The target is the ribosome assembly RNA-binding protein YhbY, from Clostridia.

Target sequence: MTSKQRSYLKGLAMTMEPIFQIGKSSITPEITTAIAEALEARELIKITVLKNCLDDGSAIAATLAERTHSEVVQVIGRKIVLYKPAKEEKKRKIILP

Starting minibinder sequence: SRVERKRRRAERRLARKRALVERYAGLVPPTAETESIVRQMRELAEDVAEAIEEARTEDELDQAFDDVSAYVALAKELIAQ

Computed backbone of the complex, before any changes:
Amino acid sequence: MTSKQRSYLKGLAMTMEPIFQIGKSSITPEITTAIAEALEARELIKITVLKNCLDDGSAIAATLAERTHSEVVQVIGRKIVLYKPAKEEKKRKIILP
Amino acid sequence: SRVERKRRRAERRLARKRALVERYAGLVPPTAETESIVRQMRELAEDVAEAIEEARTEDELDQAFDDVSAYVALAKELIAQ
Repeated sequence: MTSKQRSYLKGLAMTMEPIFQIGKSSITPEITTAIAEALEARELIKITVLKNCLDDGSAIAATLAERTHSEVVQVIGRKIVLYKPAKEEKKRKIILP
Repeated sequence: SRVERKRRRAERRLARKRALVERYAGLVPPTAETESIVRQMRELAEDVAEAIEEARTEDELDQAFDDVSAYVALAKELIAQ
């Protein structure tokens, strides 16, 4: 991913509400599967790491990206943004510059 | 100390851009979109401020500084609109 593409995705993510929350249990197989499904449907998602999660937000982002085969777009504070183009061409909504 | 100098630098960078985001919030019409943007920028600023405050090591402070830089870039993009 180029820095121009990353900047574009950061701009799109600015208005997005988080749709997942990572809490005390940290990363589970269930939330990993749900995140992978959401990435296929939406391509770009925002995740909140709750204060009761003891794992580092950057480490969580890297692990989720690895397991879901997605890109880490942004980690700021407790917010993580992940991107993965949909496999199904009909679901592809985001055109990278 | 070097850690405390870096912490103060991070705090000043954050504070300057937080102030600009608040100015933006005061100038834009309160629509669903602008309210969402302002709310999320405020939440990010709080998260970054906590990261700076909680950092104990130079490595942790380096991570907090990266968060500040990311926040600054977002704030600039927002204001350039």

Every structure here, and every shift toward stronger or weaker binding, is a computed prediction that no measurement has confirmed.

## Round 1: Leu74Val and Leu78Phe

We begin with Leu74Val and Leu78Phe, both in the binder's third helix, and together they are predicted to leave binding about the same. Leu74 rests against the target's Met14 and Ile76, while the shorter valine reaches only Met14. Leu78 also lies against that methionine, but phenylalanine only grazes it. The thinner packing doesn't explain the even result. The starting design remains our baseline.

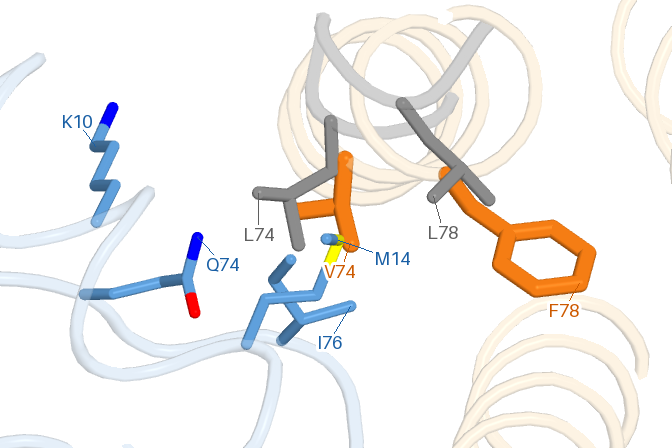
Leu74Val and Leu78Phe, with old side chains in gray, new ones in orange, and the target's Lys10, Met14, Gln74 and Ile76 in blue. Dashes in these pictures mark polar contacts in a single prediction; the text goes by what most predictions agree on, which may be fewer bonds.

## Round 2: Glu43Tyr and Leu74Ile

Next come Glu43Tyr in the second helix and Leu74Ile in the third, a pair that is expected to hurt. In the baseline, Glu43 forms a salt bridge with the target's Lys79, and Leu74 meets its Met14 and Ile76. The variant cannot be placed reliably on the target, so its contacts are unknown. Losing the negative charge is a plausible cause, but we cannot separate the two changes, and we keep neither.

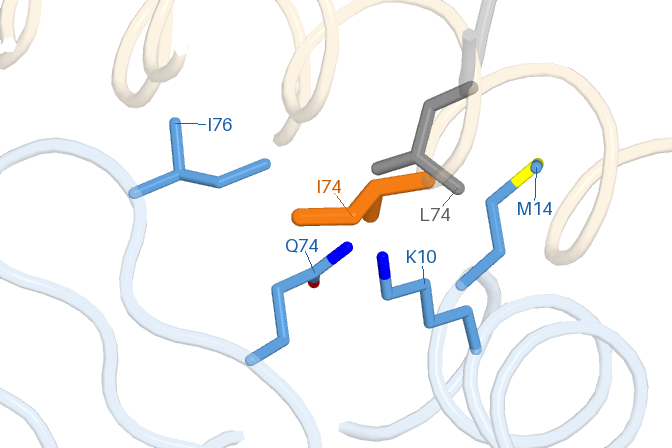
Leu74Ile, with the variant laid onto the baseline's pose, near the target's Lys10, Met14, Gln74 and Ile76.

## Round 3: Leu44Ile

Leu44Ile, in the second helix, is predicted to strengthen binding greatly. Both side chains sit against the target's Ile76 and Lys79, and the new contact appears nearby, where the binder's Gln40 now leans on Lys79 too.

Isoleucine is the same size as leucine but branches closer to the backbone, so it may fit this surface more snugly. That is an inference, and the contacts alone hardly account for so large a gain. Ile44 joins the baseline.

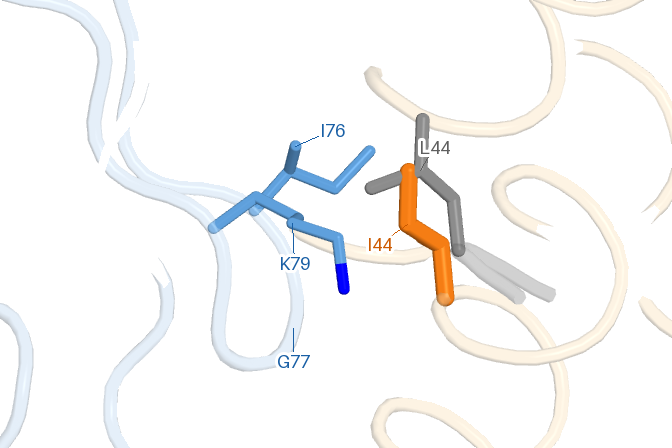
Leu44Ile beside the target's Ile76, Gly77 and Lys79.

## Round 4: Ile37His

Earlier in the same helix, Ile37His is expected to hurt. Histidine touches the target's Thr15 just as isoleucine does, but the binder's Gln40 loses its packing against the target's Lys79. A flat, polar ring may suit this spot less well than a branched hydrocarbon, and may disturb the next turn of the helix. We keep Ile37.

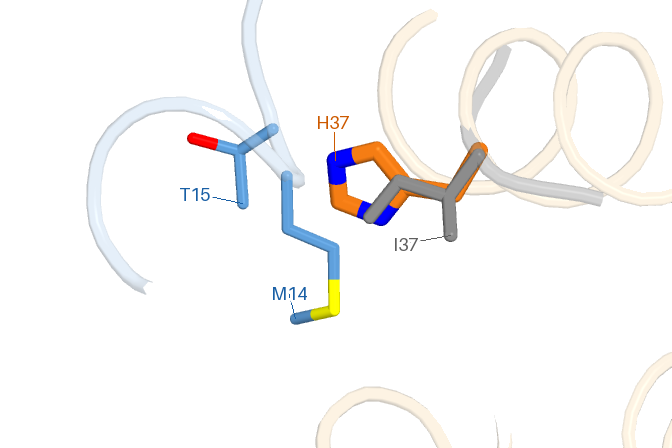
Ile37His with the target's Met14 and Thr15.

## Round 5: Glu50Lys and Glu77Asn

Now we combine Glu50Lys in the second helix with Glu77Asn in the third, and binding is predicted to weaken sharply. Glu50 has a salt bridge to the target's Arg78, whereas lysine finds no lasting partner. Asn77 preserves the glutamate's contact with the target's Met14. Elsewhere, the binder's Gln40 again comes away from Lys79.

The charge reversal is the natural suspect, since it brings a positive side chain to a positive part of the target, though it is not tested alone. The baseline stands.

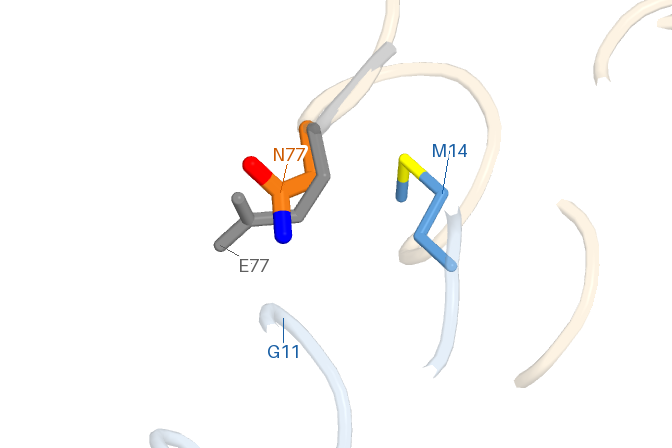
Glu77Asn near the target's Gly11 and Met14.

## Round 6: Leu74Met

Back in the third helix, Leu74Met is expected to help. Methionine contacts the same target residues as leucine, Met14 and Ile76, so no new partner explains the gain. Perhaps its flexible, unbranched chain settles more comfortably between these hydrophobic groups. We carry Met74 forward along with Ile44.

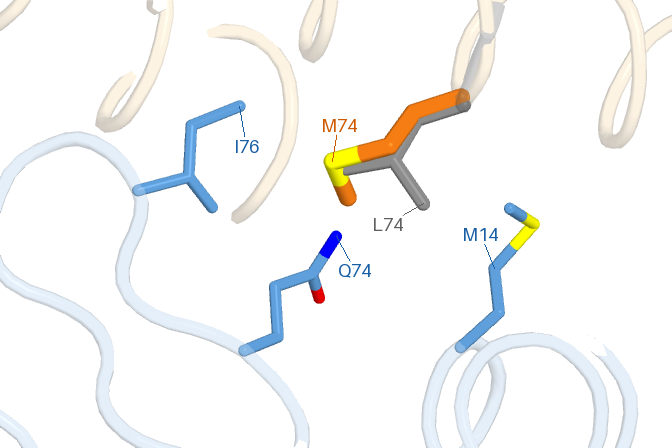
Leu74Met among the target's Met14, Gln74 and Ile76.

## Round 7: Gln40Lys and Ile44Trp

Gln40Lys and Ile44Trp, a turn apart in the second helix, are predicted to weaken binding severely. In the baseline, Gln40 hydrogen-bonds to the target's Lys46 and the backbone of its Met16, and rests on Lys79. Ile44 covers the target's Ile76 and Lys79.

No trustworthy pose emerges for the variant, so we can only reason from chemistry. The new lysine might be repelled by the target's lysines, and tryptophan might be too bulky for the space. Either could be responsible, and both are dropped.

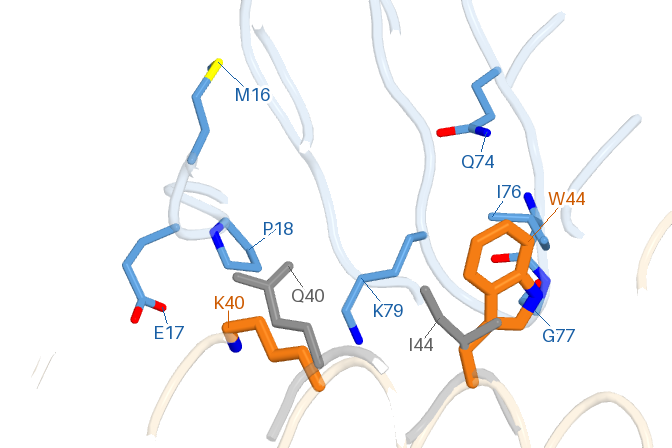
Gln40Lys and Ile44Trp, with the variant laid onto the baseline's pose, near target residues including Met16, Glu17, Ile76 and Lys79.

## Round 8: Glu43Asn

The single change Glu43Asn, in the second helix, is expected to hurt a great deal. The salt bridge with the target's Lys79 gives way to a glancing contact, and the binder's Gln40 stops packing against that lysine. The binder's Glu50 gains a salt bridge to the target's Lys51, apparently without making up the loss. Asparagine is both neutral and shorter than glutamate, so charge, reach or both could matter. Glu43 stays.

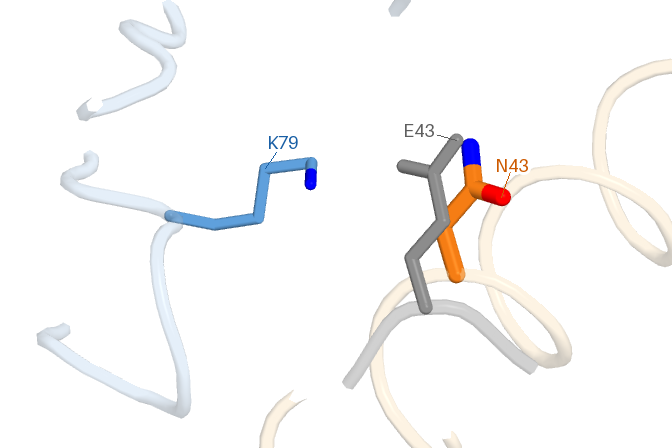
Glu43Asn and the target's Lys79.

## Round 9: Glu43Asp

At the same position, Glu43Asp is predicted to weaken binding greatly as well. Aspartate keeps the negative charge but is one carbon shorter, and it only brushes the target's Lys79, with no salt bridge. Taken with the asparagine result, this suggests that charge alone is not enough: the side chain needs glutamate's length to deliver it. The baseline is unchanged.

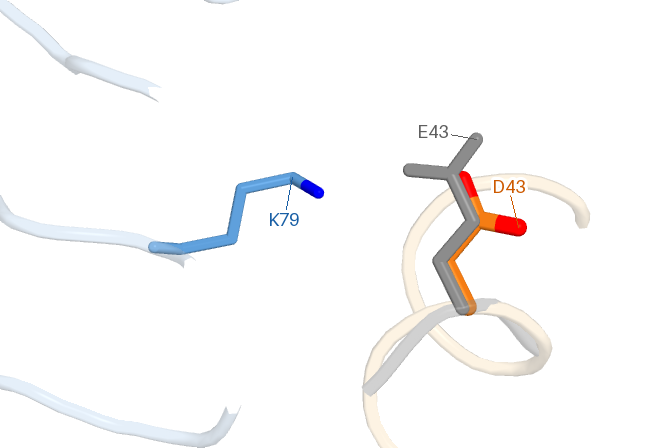
Glu43Asp and the target's Lys79.

## Round 10: Gln40Ile

One turn back along the helix, Gln40Ile is expected to hurt. Isoleucine lies against the target's Glu17, giving up glutamine's hydrogen bonds to the Met16 backbone and Lys46, along with its packing on Lys79. An amide can both donate and accept hydrogen bonds, while a hydrocarbon can do neither, which probably makes glutamine the better match for this polar patch. We retain Gln40.

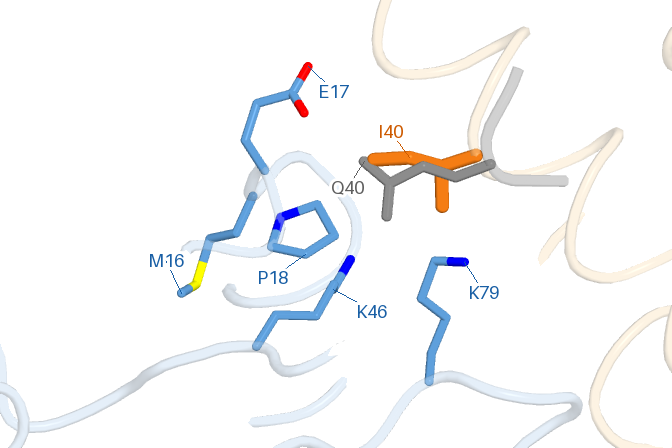
Gln40Ile with the target's Met16, Glu17, Pro18, Lys46 and Lys79.

## Round 11: Tyr71Val

With Tyr71Val, in the third helix, binding is predicted to weaken sharply. Tyrosine and valine both make only faint contact with the target's Ile76. The variant even adds interactions: the binder's Glu50 pairs with the target's Lys51, and the binder's Asp67 meets Ile76 and hydrogen-bonds to the backbone of Gly77.

So the contacts don't explain this result. Tyrosine may support the binder's own fold, or valine may sit poorly in the helix. Tyr71 stays.

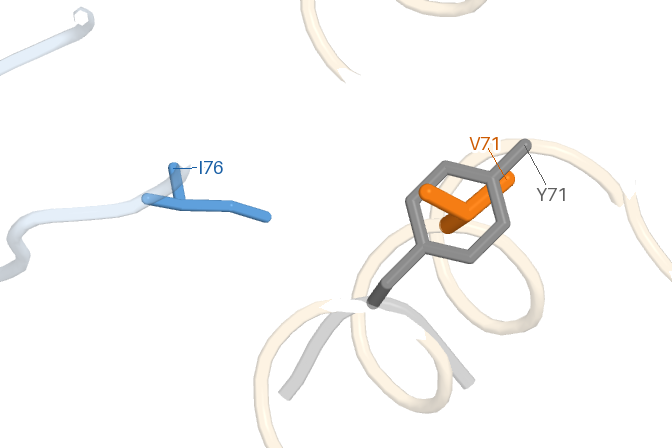
Tyr71Val near the target's Ile76.

## Round 12: Glu77Lys

Further along the third helix, Glu77Lys is expected to make little difference. Glutamate rests on the target's Met14. Lysine keeps that contact, reaches Gly11, and hydrogen-bonds to the side chain and backbone of the target's Ser7. Meanwhile the binder's Glu33 gains contact with the target's Thr15, and the binder's Met74 loses touch with Met14.

Exposed hydrogen bonds compete with water, which may be why these additions bring no clear benefit. The baseline keeps Glu77.

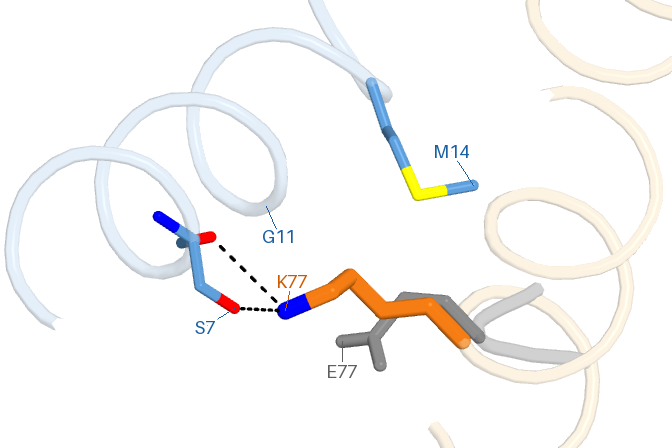
Glu77Lys beside the target's Ser7, Gly11 and Met14.

## Round 13: Gln63Glu and Ala70Gln

Gln63Glu and Ala70Gln, both in the third helix, are together predicted to strengthen binding. Position 63 has no consistent contact with the target before or after. At position 70, alanine simply touches the target's Ile76. Glutamine keeps that packing and adds hydrogen bonds to the target's Gln74 and the backbone of its Val75.

The contacts point toward Gln70, but this round alone cannot assign the credit. Both changes enter the baseline.

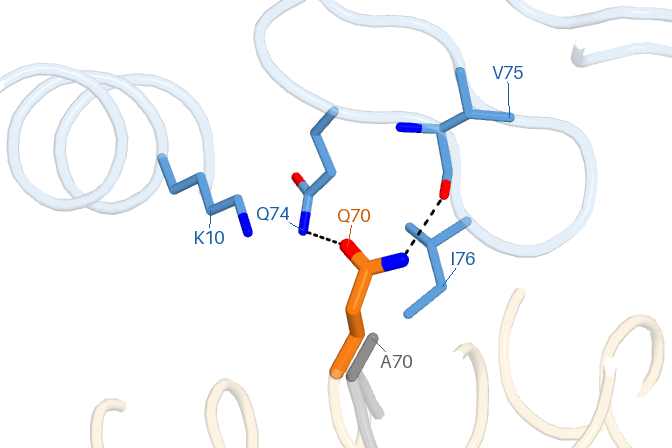
Ala70Gln with the target's Lys10, Gln74, Val75 and Ile76.

## Round 14: Met74Glu

A turn further on, Met74Glu is expected to hurt badly. In the current baseline, Met74 lies against the target's Ile76. Glutamate abandons that contact and hydrogen-bonds to the target's Gln74, while the binder's Gln70 loses its own bond to that residue. The likely cost is a charge placed beside a hydrophobic patch, in return for a hydrogen bond that merely replaces a neighbor's. We keep Met74.

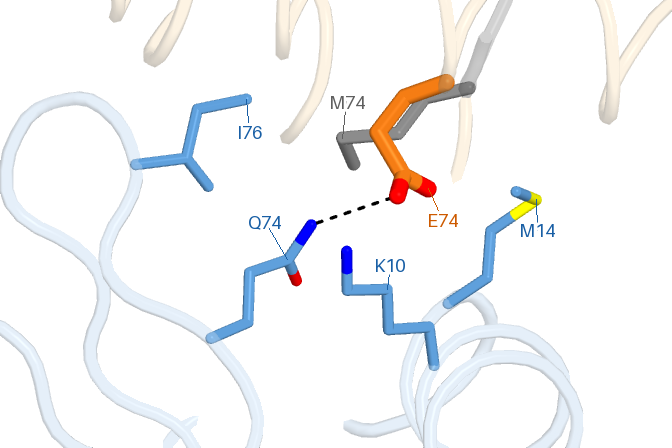
Met74Glu among the target's Lys10, Met14, Gln74 and Ile76.

## Round 15: Asp67Ser

Asp67Ser, also in the third helix, leaves predicted binding essentially level. Aspartate skims the target's Val75, Ile76 and Gly77, and serine skims only Ile76. With such light contact, there seems to be little to lose by shrinking the side chain and removing its charge. Asp67 remains in the baseline.

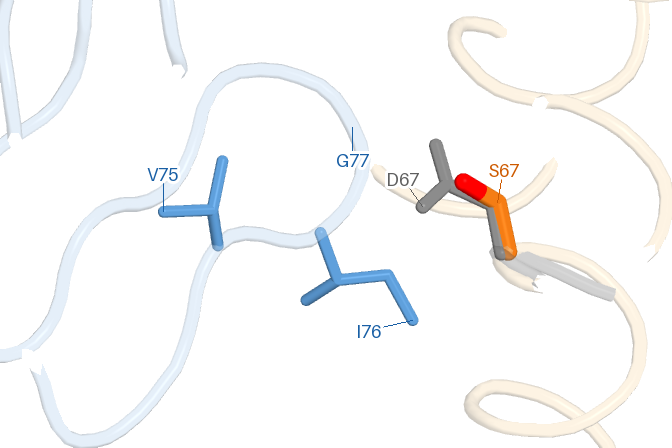
Asp67Ser near the target's Val75, Ile76 and Gly77.

## Round 16: Gln70Ala

Gln70Ala restores the original residue while leaving Glu63 in place, and it is predicted to weaken binding. Alanine still touches the target's Ile76, but the hydrogen bonds to its Gln74 and Val75 backbone disappear. This isolates position 70: glutamine contributes in its own right, probably through those bonds. Gln70 stays.

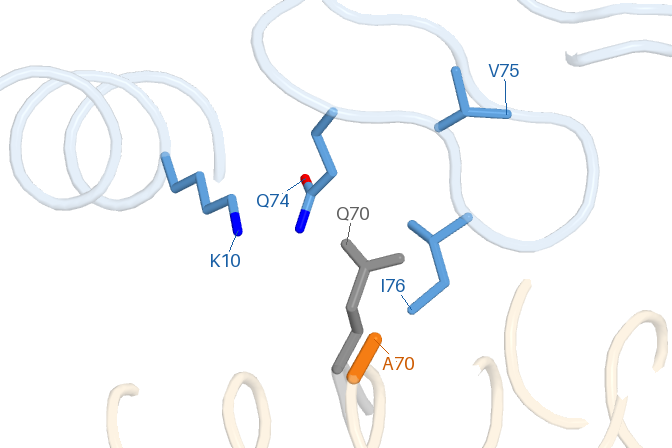
Gln70Ala with the target's Lys10, Gln74, Val75 and Ile76.

## What this target wants

The best design overall is the baseline from round 13, carrying Leu44Ile, Gln63Glu, Ala70Gln and Leu74Met. It is predicted to bind far better than the starting design, and its interface is modelled with confidence.

Final sequence: SRVERKRRRAERRLARKRALVERYAGLVPPTAETESIVRQMREIAEDVAEAIEEARTEDELDEAFDDVSQYVAMAKELIAQ

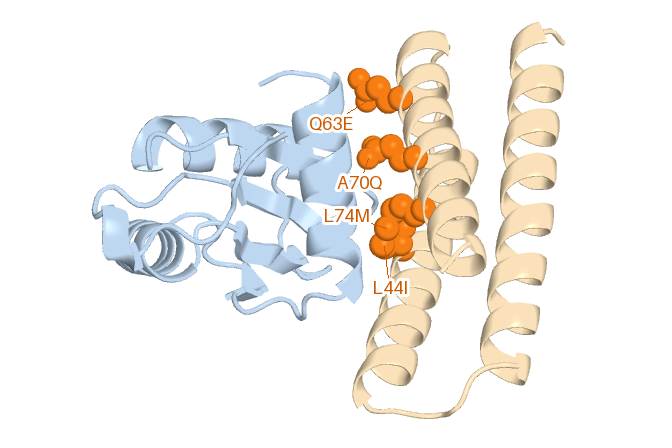
The whole final complex, with the target in pale blue, the binder in pale orange, and side chains that differ from the start as orange spheres.

The predictions favor a binder that meets the target's Ile76 with well-fitted hydrophobic side chains: isoleucine at 44 and methionine at 74. Shape seems to matter, since each improves on leucine without gaining a partner. Nearby, the binder's Leu78 and Glu77 cover the target's Met14, and isoleucine is preferred to histidine at 37, against Thr15.

Around that patch, they favor polar side chains with enough reach. Glutamine at 40 bonds to the target's Met16 backbone and Lys46, and glutamine at 70 to its Gln74 and Val75 backbone. Acidic residues face the target's positive ones, with the binder's Glu43 reaching Lys79 and its Asp47, never varied here, holding Arg78.

The predictions argue against shortening Glu43, making position 40 hydrophobic, putting glutamate at 74, or trading Tyr71 for valine, however lightly it touches the target. Lysine at 40 or 50 and tryptophan at 44 also look risky, though each is tested only in a pair. Positions 67 and 77 appear more forgiving, accepting serine and lysine respectively with little predicted effect.